# Designing a minibinder against ARR22

The target is the two-component response regulator ARR22 from Arabidopsis thaliana.

Target sequence: MATKSTGGTEKTKSIEVKKKLINVLIVDDDPLNRRLHEMIIKTIGGISQTAKNGEEAVILHRDGEASFDLILMDKEMPERDGVSTTKKLREMKVTSMIVGVTSVADQEEERKAFMEAGLNHCLEKPLTKAKIFPLISHLFDA

Starting binder sequence: EEEEEEEEESDGGEASLSELERFFKRAARALRRHMESKDSDRAAIRRVLQQISVALELEEDVLENQ

This is the structural model for those sequences.
């Protein structure tokens, strides 16, 4: 137990205080939602990028350059909906936490299909701090 | 100089008031467009009103953390 050289160290790996900024991709075709969700993420200590449709979200990952801790995935989008986008991202081996955001509260079958596409969680609109923070608080720190 | 005290309060984690103000101006324009459209789209109006309501909650959080 060597001294925990580890310890000696610095928990750097750990979060240093939780300042690990959570890096979030917001995928939503409504510009008001994109801005609102950016503000929510900033309020809880994250930073974000946006994609205005599923195709942009896929392109961001296809080049291997982007990596996100969390993806907020709107379900209904005109060119590629969130279900199809989520399935594609998982086929591409994206391992981010993906939380779906739907405007329909409850068709159990639709929510189940969205979850089966590869979501970790699914929330109903409107997205608020109270709904999202409990699901992702562990990403800030451990 | 303690790190934890960051001193500035970095804030309670709230969006800035100027960001909220810009959001409200854009939302108000969107709402006016939907209300003036010949085919008033009630679902779109309701969506914008709901977006405004969420943004007001963010503003209240800023005010309550005084």
């Amino acid at each position: 137990m060597a001294t925990k050289s580890t310890g000696g160290t610095e928990k750097t790996k750990s979060i240093e205080v939780k300042k690990k900024l959570i890096n979030v991709l917001i995928v939503d075709d409504d510009p008001l939602n994109r801005r609102l969700h950016e503000m929510i993420i900033k309020t809880i200590g994250g930073i974000s990028q946006t994609a205005k449709n599923g195709e942009e979200a896929v392109i961001l990952h296809r080049d291997g350059e982007a990596s996100f801790d969390l993806i907020l995935m709107d379900k209904e989008m005109p060119e590629r909906d969130g279900v199809s986008t989520t399935k594609k991202l998982r086929e591409m081996k994206v391992t981010s936490m993906i939380v779906g955001v739907t405007s329909v509260a409850d068709q159990e079958e639709e929510r189940k299909a969205f979850m089966e596409a590869g979501l970790n969680h699914c929330l109903e609109k409107p997205l608020t701090k109270a709904k999202i923070f409990p699901l992702i608080s562990h990403l800030f720190d451990a | 100089e303690e790190e934890e005290e960051e001193e500035e309060e970095s804030d309670g984690g709230e969006a800035s008031l100027s960001e909220l103000e810009r959001f409200f101006k854009r939302a108000a324009r969107a709402l006016r467009r939907h209300m003036e459209s010949k085919d008033s789209d009630r679902a779109a109006i309701r969506r914008v009103l709901q977006q405004i309501s969420v943004a007001l909650e963010l503003e209240e959080d800023v005010l309550e953390n005084q």

None of these binders has been made or assayed; all structures and binding effects are predictions.

## Round 1

Binder Glu14 to Val: predicted binding improves over the starting design. This loop position trades a glancing contact with target Thr43 for one with target Lys42. Such faint contacts do not explain the gain. Val14 is carried forward.

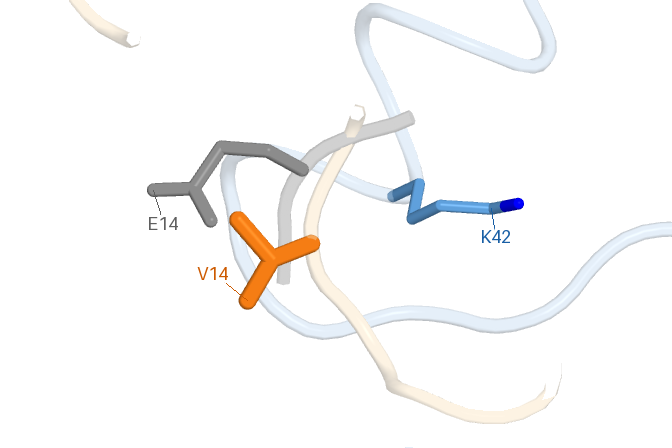
Glu14 to Val near target Lys42, with the old binder overlaid on the new pose, the old side chain gray, the new one orange and target residues blue. The close-ups each come from a single predicted structure, whose polar contacts are dashed; the description keeps to bonds found in a majority of the models.

## Round 2

Replacing binder Phe23 with Met and Gln50 with Ile brings a large loss in predicted affinity. Phe23, in helix 1, lies against target Leu32, Arg35, Leu36 and Met39, while Gln50, in helix 2, only grazes target Pro126. The variant cannot be placed reliably on the target. Losing the aromatic ring is a plausible cause, though neither replacement is tried alone. Both are dropped.

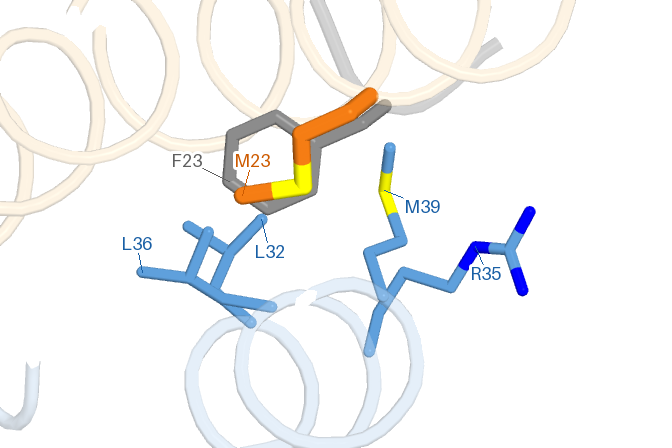
Phe23 to Met, with target Leu32, Arg35, Leu36 and Met39.

## Round 3

The binder bearing Glu3 to Asp and Ala15 to Val is predicted to hold the target slightly better than the running best. Loop position 3 makes no lasting contact in either form. Ala15, also in the loop, touches target Met39, and the larger valine reaches target Lys42 and Thr43 as well. This wider coverage may account for the small gain, although Asp3 could contribute. Both replacements are kept.

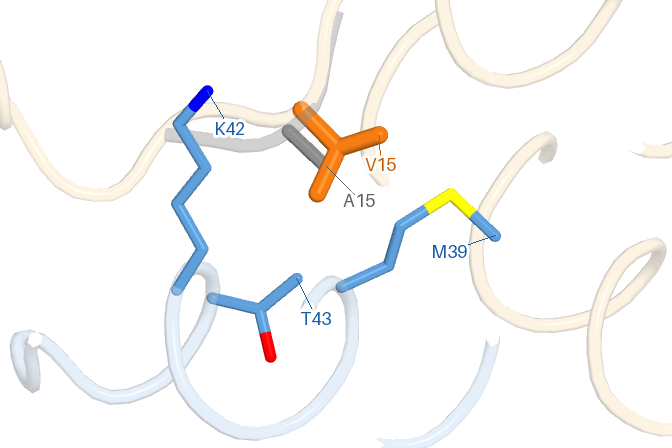
Ala15 to Val beside target Met39, Lys42 and Thr43, with the old binder overlaid on the new pose.

## Round 4

Next come Phe23 to Tyr, Ala27 to Leu and Glu64 to Arg, and the computed verdict is an improved binder. Tyr23 keeps the ring's contacts and adds a hydrogen bond to the backbone of target Leu32. Leu27, in helix 1, offers that same leucine more nonpolar surface than alanine does. Position 64, in helix 2, has no steady contact before or after.

Elsewhere, binder Glu19 gains a salt bridge to target Arg35 and binder Leu58 meets target Thr43. Binder Arg26 is no longer near the like charge of Arg35, and binder Val48 leaves Leu32. A better fit around Leu32 is a reasonable inference, but the credit belongs to the set. All three are carried forward.

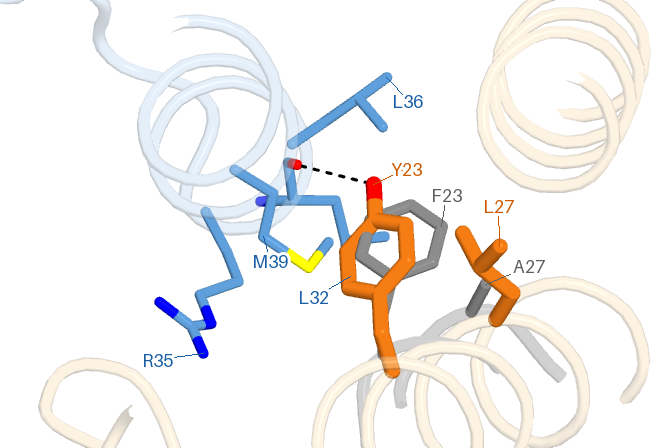
Phe23 to Tyr and Ala27 to Leu, with target Leu32, Arg35, Leu36 and Met39.

## Round 5

With Glu36 to Asn and Asp61 to Glu on the binder, modelled binding is about level with the running best. Position 36, in helix 1, stays off the interface. In helix 2, the longer Glu61 preserves the salt bridge to target Lys129 and also rests against it. The binder's acidic loop gains salt bridges to target Arg35 and Lys52, while binder Leu58 loses target Thr43. Neither replacement is kept.

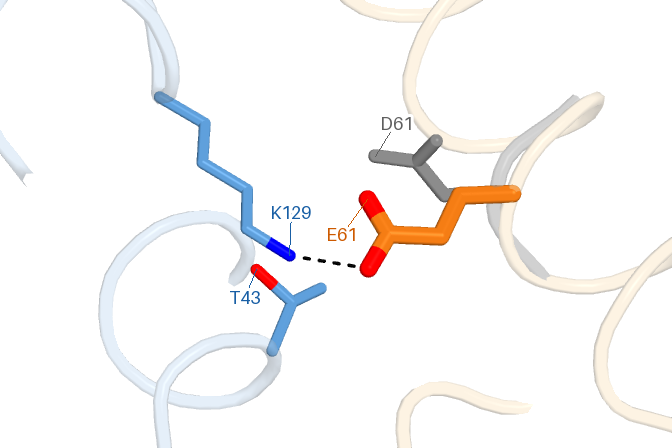
Asp61 to Glu, with target Thr43 and Lys129.

## Round 6

Here binder Glu9 to Asp is examined, and predicted binding is essentially unaffected. Glu9, in the loop, only brushes target Lys42, whereas Asp9 settles against it with a salt bridge and a backbone hydrogen bond. Binder Glu8 pairs with target Arg35 but also nears the like charge of target Glu38. Polar contacts from a loop may barely repay the cost of ordering it and displacing water. The running best stands.

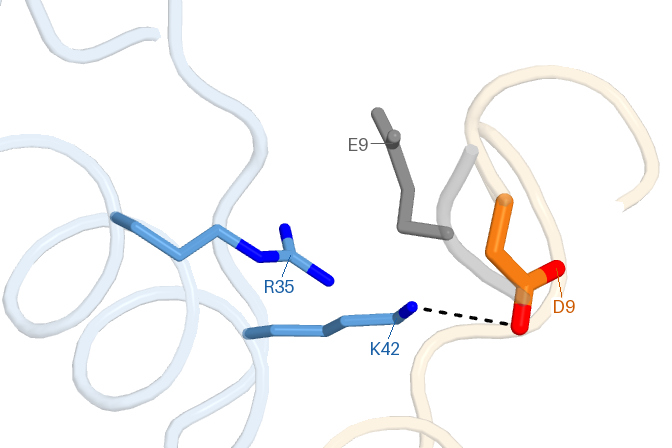
Glu9 to Asp, with target Arg35 and Lys42.

## Round 7

Binder Glu7 to Phe, Glu9 to Asp and Glu36 to Asn: predicted binding deteriorates sharply versus the running best. Beforehand, loop residue Glu7 and helical Glu36 make no steady contact, and Glu9 only skims target Lys42. Afterward there is no dependable binding arrangement to inspect. The old contacts do not explain the collapse, and the set is discarded.

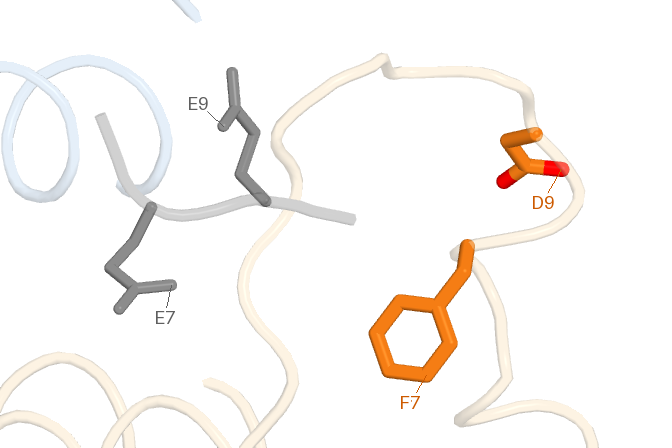
Glu7 to Phe and Glu9 to Asp, with the old binder overlaid on the new pose.

## Round 8

The binder variant with Glu7 to Phe, Tyr23 to Phe and Asp61 to Glu roughly matches the running best in predicted affinity. Phe7 finds no steady partner, and Glu61 keeps the salt bridge to target Lys129. Phe23 gives up the hydrogen bond to target Leu32 but covers the same residues as tyrosine, which suggests that the ring matters more than its hydroxyl. Nothing is carried forward.

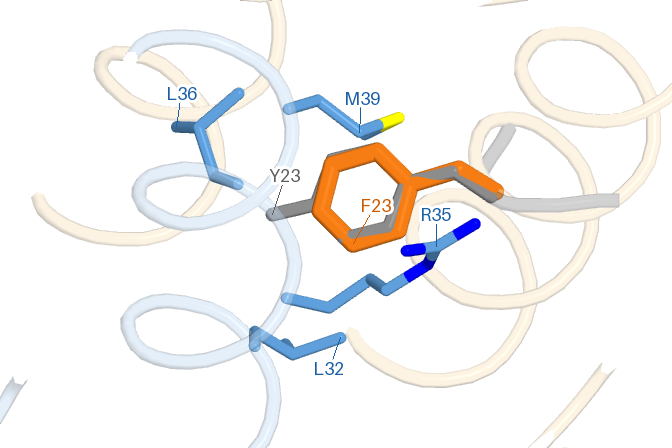
Tyr23 to Phe, with target Leu32, Arg35, Leu36 and Met39.

## Round 9

The binder bearing Glu7 to Phe alone is expected to stick about as well as the running best. Unlike the glutamate, Phe7 leans on target Arg35. Binder Glu6 forms a salt bridge with that arginine but approaches target Glu38, and binder Leu58 loses target Ile40. Phe7 by itself therefore does not reproduce the collapse in round 7. It is not kept.

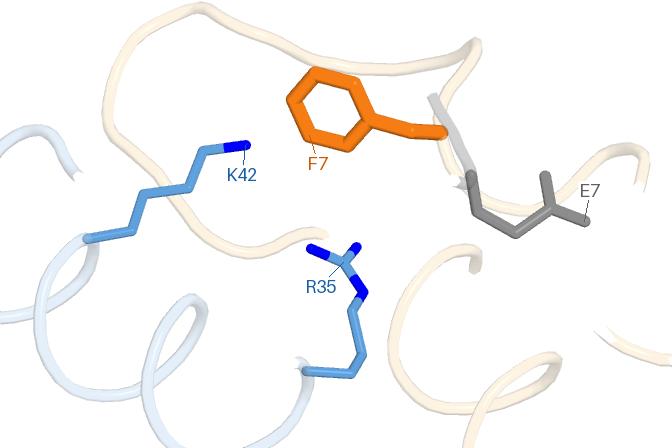
Glu7 to Phe, with target Arg35 and Lys42.

## Round 10

Next come Tyr23 to Val, Arg26 to Phe and Gln50 to Leu, and the computed verdict is an impaired binder. The short Val23 still touches target Arg35 and Met39 but loses target Leu32, Leu36 and the backbone hydrogen bond. Phe26, in helix 1, keeps the contact with Leu32 and adds Arg35, while Leu50 sits more fully on target Pro126. Binder Glu19 loses its salt bridge to Arg35.

The added nonpolar contacts seem unable to make up for the ring at position 23, although the three effects cannot be separated. The running best is unchanged.

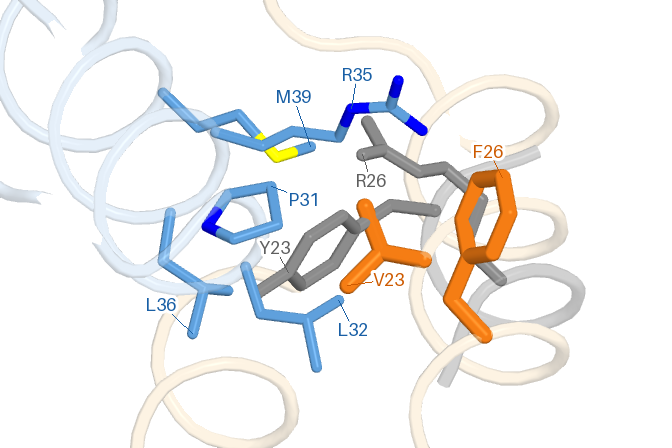
Tyr23 to Val and Arg26 to Phe, with target Pro31, Leu32, Arg35, Leu36 and Met39.

## Round 11

With Glu8 to Asn on the binder, predicted binding is about flat against the running best. Neither side chain makes a lasting contact from this loop position, which probably explains why removing the charge matters little. Glu8 stays.

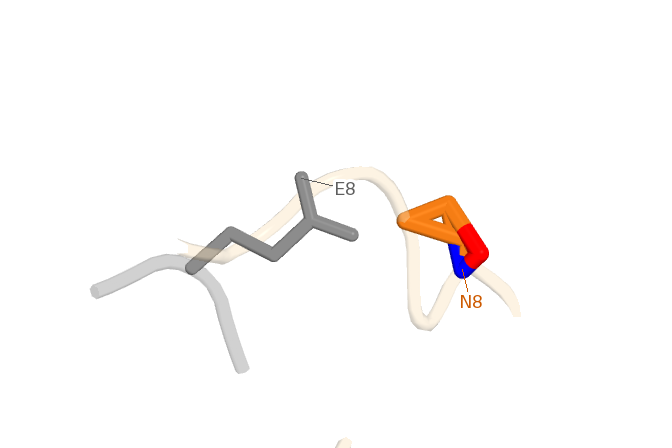
Glu8 to Asn, with the old binder overlaid on the new pose.

## Round 12

Here binder Asp61 to Glu is examined alone, and modelled binding hardly changes. Either acid forms the salt bridge to target Lys129, so side-chain length appears unimportant. Binder Glu4 gains a salt bridge to target Arg34, while binder Val54 loses target Thr128 and binder Leu58 loses target Met39 and Thr43. Asp61 is retained.

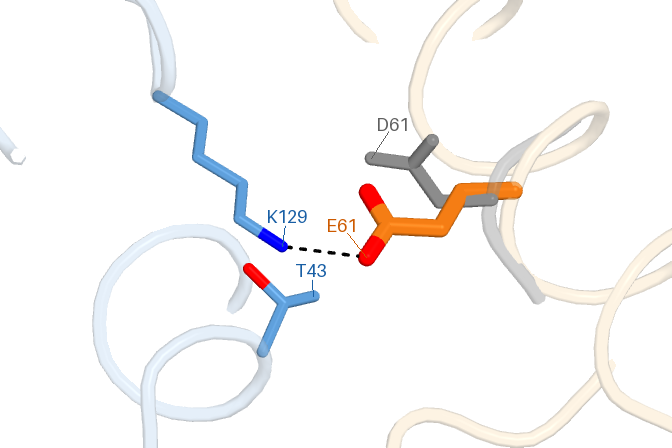
Asp61 to Glu, with target Thr43 and Lys129.

## Round 13

Binder Glu9 to Trp and Tyr23 to Phe: predicted binding falls far below the running best. The replacements remove an acid lightly touching target Lys42 and the hydroxyl from the ring beside target Leu32, and no trustworthy pose emerges. Because Phe23 is tolerated in round 8, suspicion falls on the bulky tryptophan or on the combination. Both are dropped.

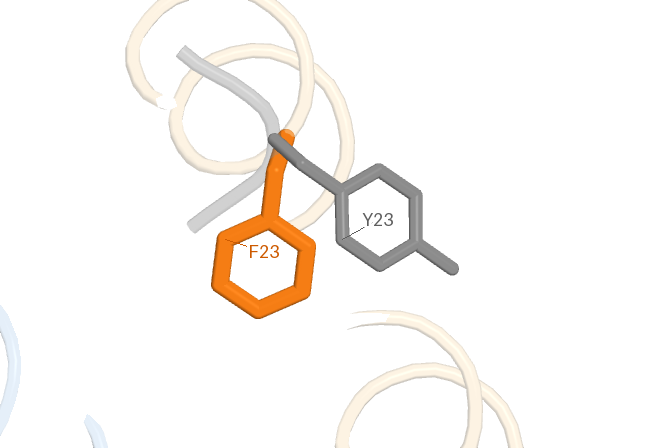
Tyr23 to Phe, with the old binder overlaid on the new pose.

## Round 14

The binder variant with Glu8 to Pro, Glu9 to Asp and Asp61 to Glu is about equal to the running best in predicted affinity. Position 8 still has no steady partner. Asp9 gains a salt bridge to target Lys42, Glu61 maintains the one to target Lys129, and binder Leu58 loses target Thr43. As in rounds 6 and 12, exchanging one acid for another appears to offer little. None is kept.

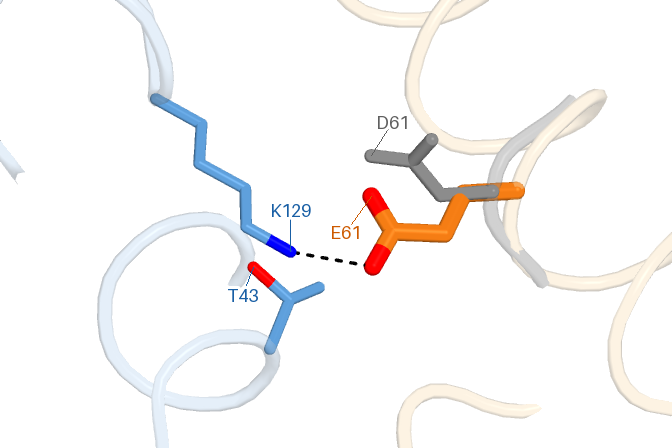
Asp61 to Glu, with target Thr43 and Lys129.

## Round 15

The binder bearing Glu9 to Asp, Tyr23 to Phe and Leu27 to Ala is predicted to hold the target slightly less well than the running best. Asp9 pairs with target Lys42. Phe23 and Ala27 still touch target Leu32, but without the hydrogen bond and with less bulk. The pose shifts: the binder's loop meets target Glu10, Lys11 and Thr12, while binder Glu19 loses target Arg35 and binder Arg26 loses Leu32.

Asp9 is neutral alone and Phe23 is tolerated in round 8, so the result hints that Leu27 helps, without isolating it. The running best stands.

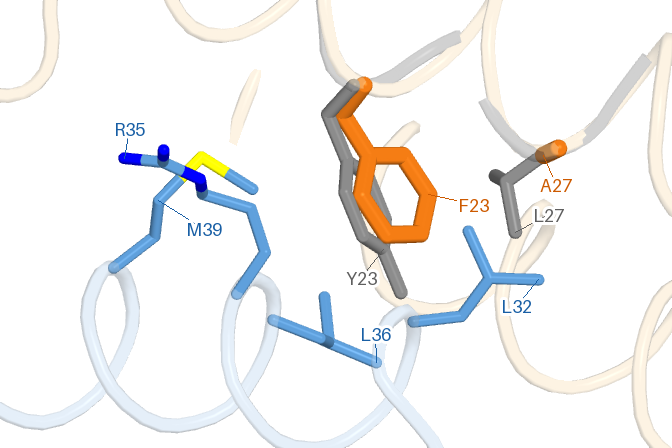
Tyr23 to Phe and Leu27 to Ala beside target Leu32, Arg35, Leu36 and Met39, with the old binder overlaid on the new pose.

## The resulting design

The overall best is the design from round 4, predicted to bind far better than the start. It carries Glu3 to Asp, Glu14 to Val, Ala15 to Val, Phe23 to Tyr, Ala27 to Leu and Glu64 to Arg, and its interface is modelled with confidence.

Final binder sequence: EEDEEEEEESDGGVVSLSELERYFKRLARALRRHMESKDSDRAAIRRVLQQISVALELEEDVLRNQ

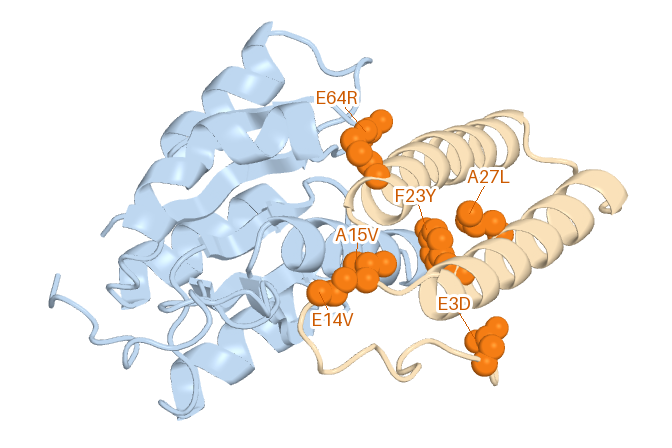
The final complex, with the target pale blue, the binder pale orange and side chains that differ from the start as orange spheres.

## What ARR22 wants from a binder

The predictions favor nonpolar cover for the target's helical patch of Leu32, Leu36, Met39 and Ile40. At its center they favor an aromatic ring at binder position 23, either Tyr or Phe, with Leu27 alongside. Binder Val15, Leu20, Val54 and Leu58 extend that cover, and Val is preferred to Glu at position 14.

Around the patch, the favored design supplies matching polar groups. Binder Glu19 pairs with target Arg35 and Lys42, binder Gln51 hydrogen-bonds to target Asp30 and Asn33, and either acid at binder position 61 meets target Lys129. Positions 19, 20, 51, 54 and 58 are never varied, so their roles rest on modelled contacts alone.

The predictions argue against giving up the ring at position 23, since both variants lacking it fare worse, albeit with other replacements present. Extra salt bridges from the binder's acidic loop bring no clear predicted benefit, and large aromatics at positions 7 or 9 are risky in combination with other changes.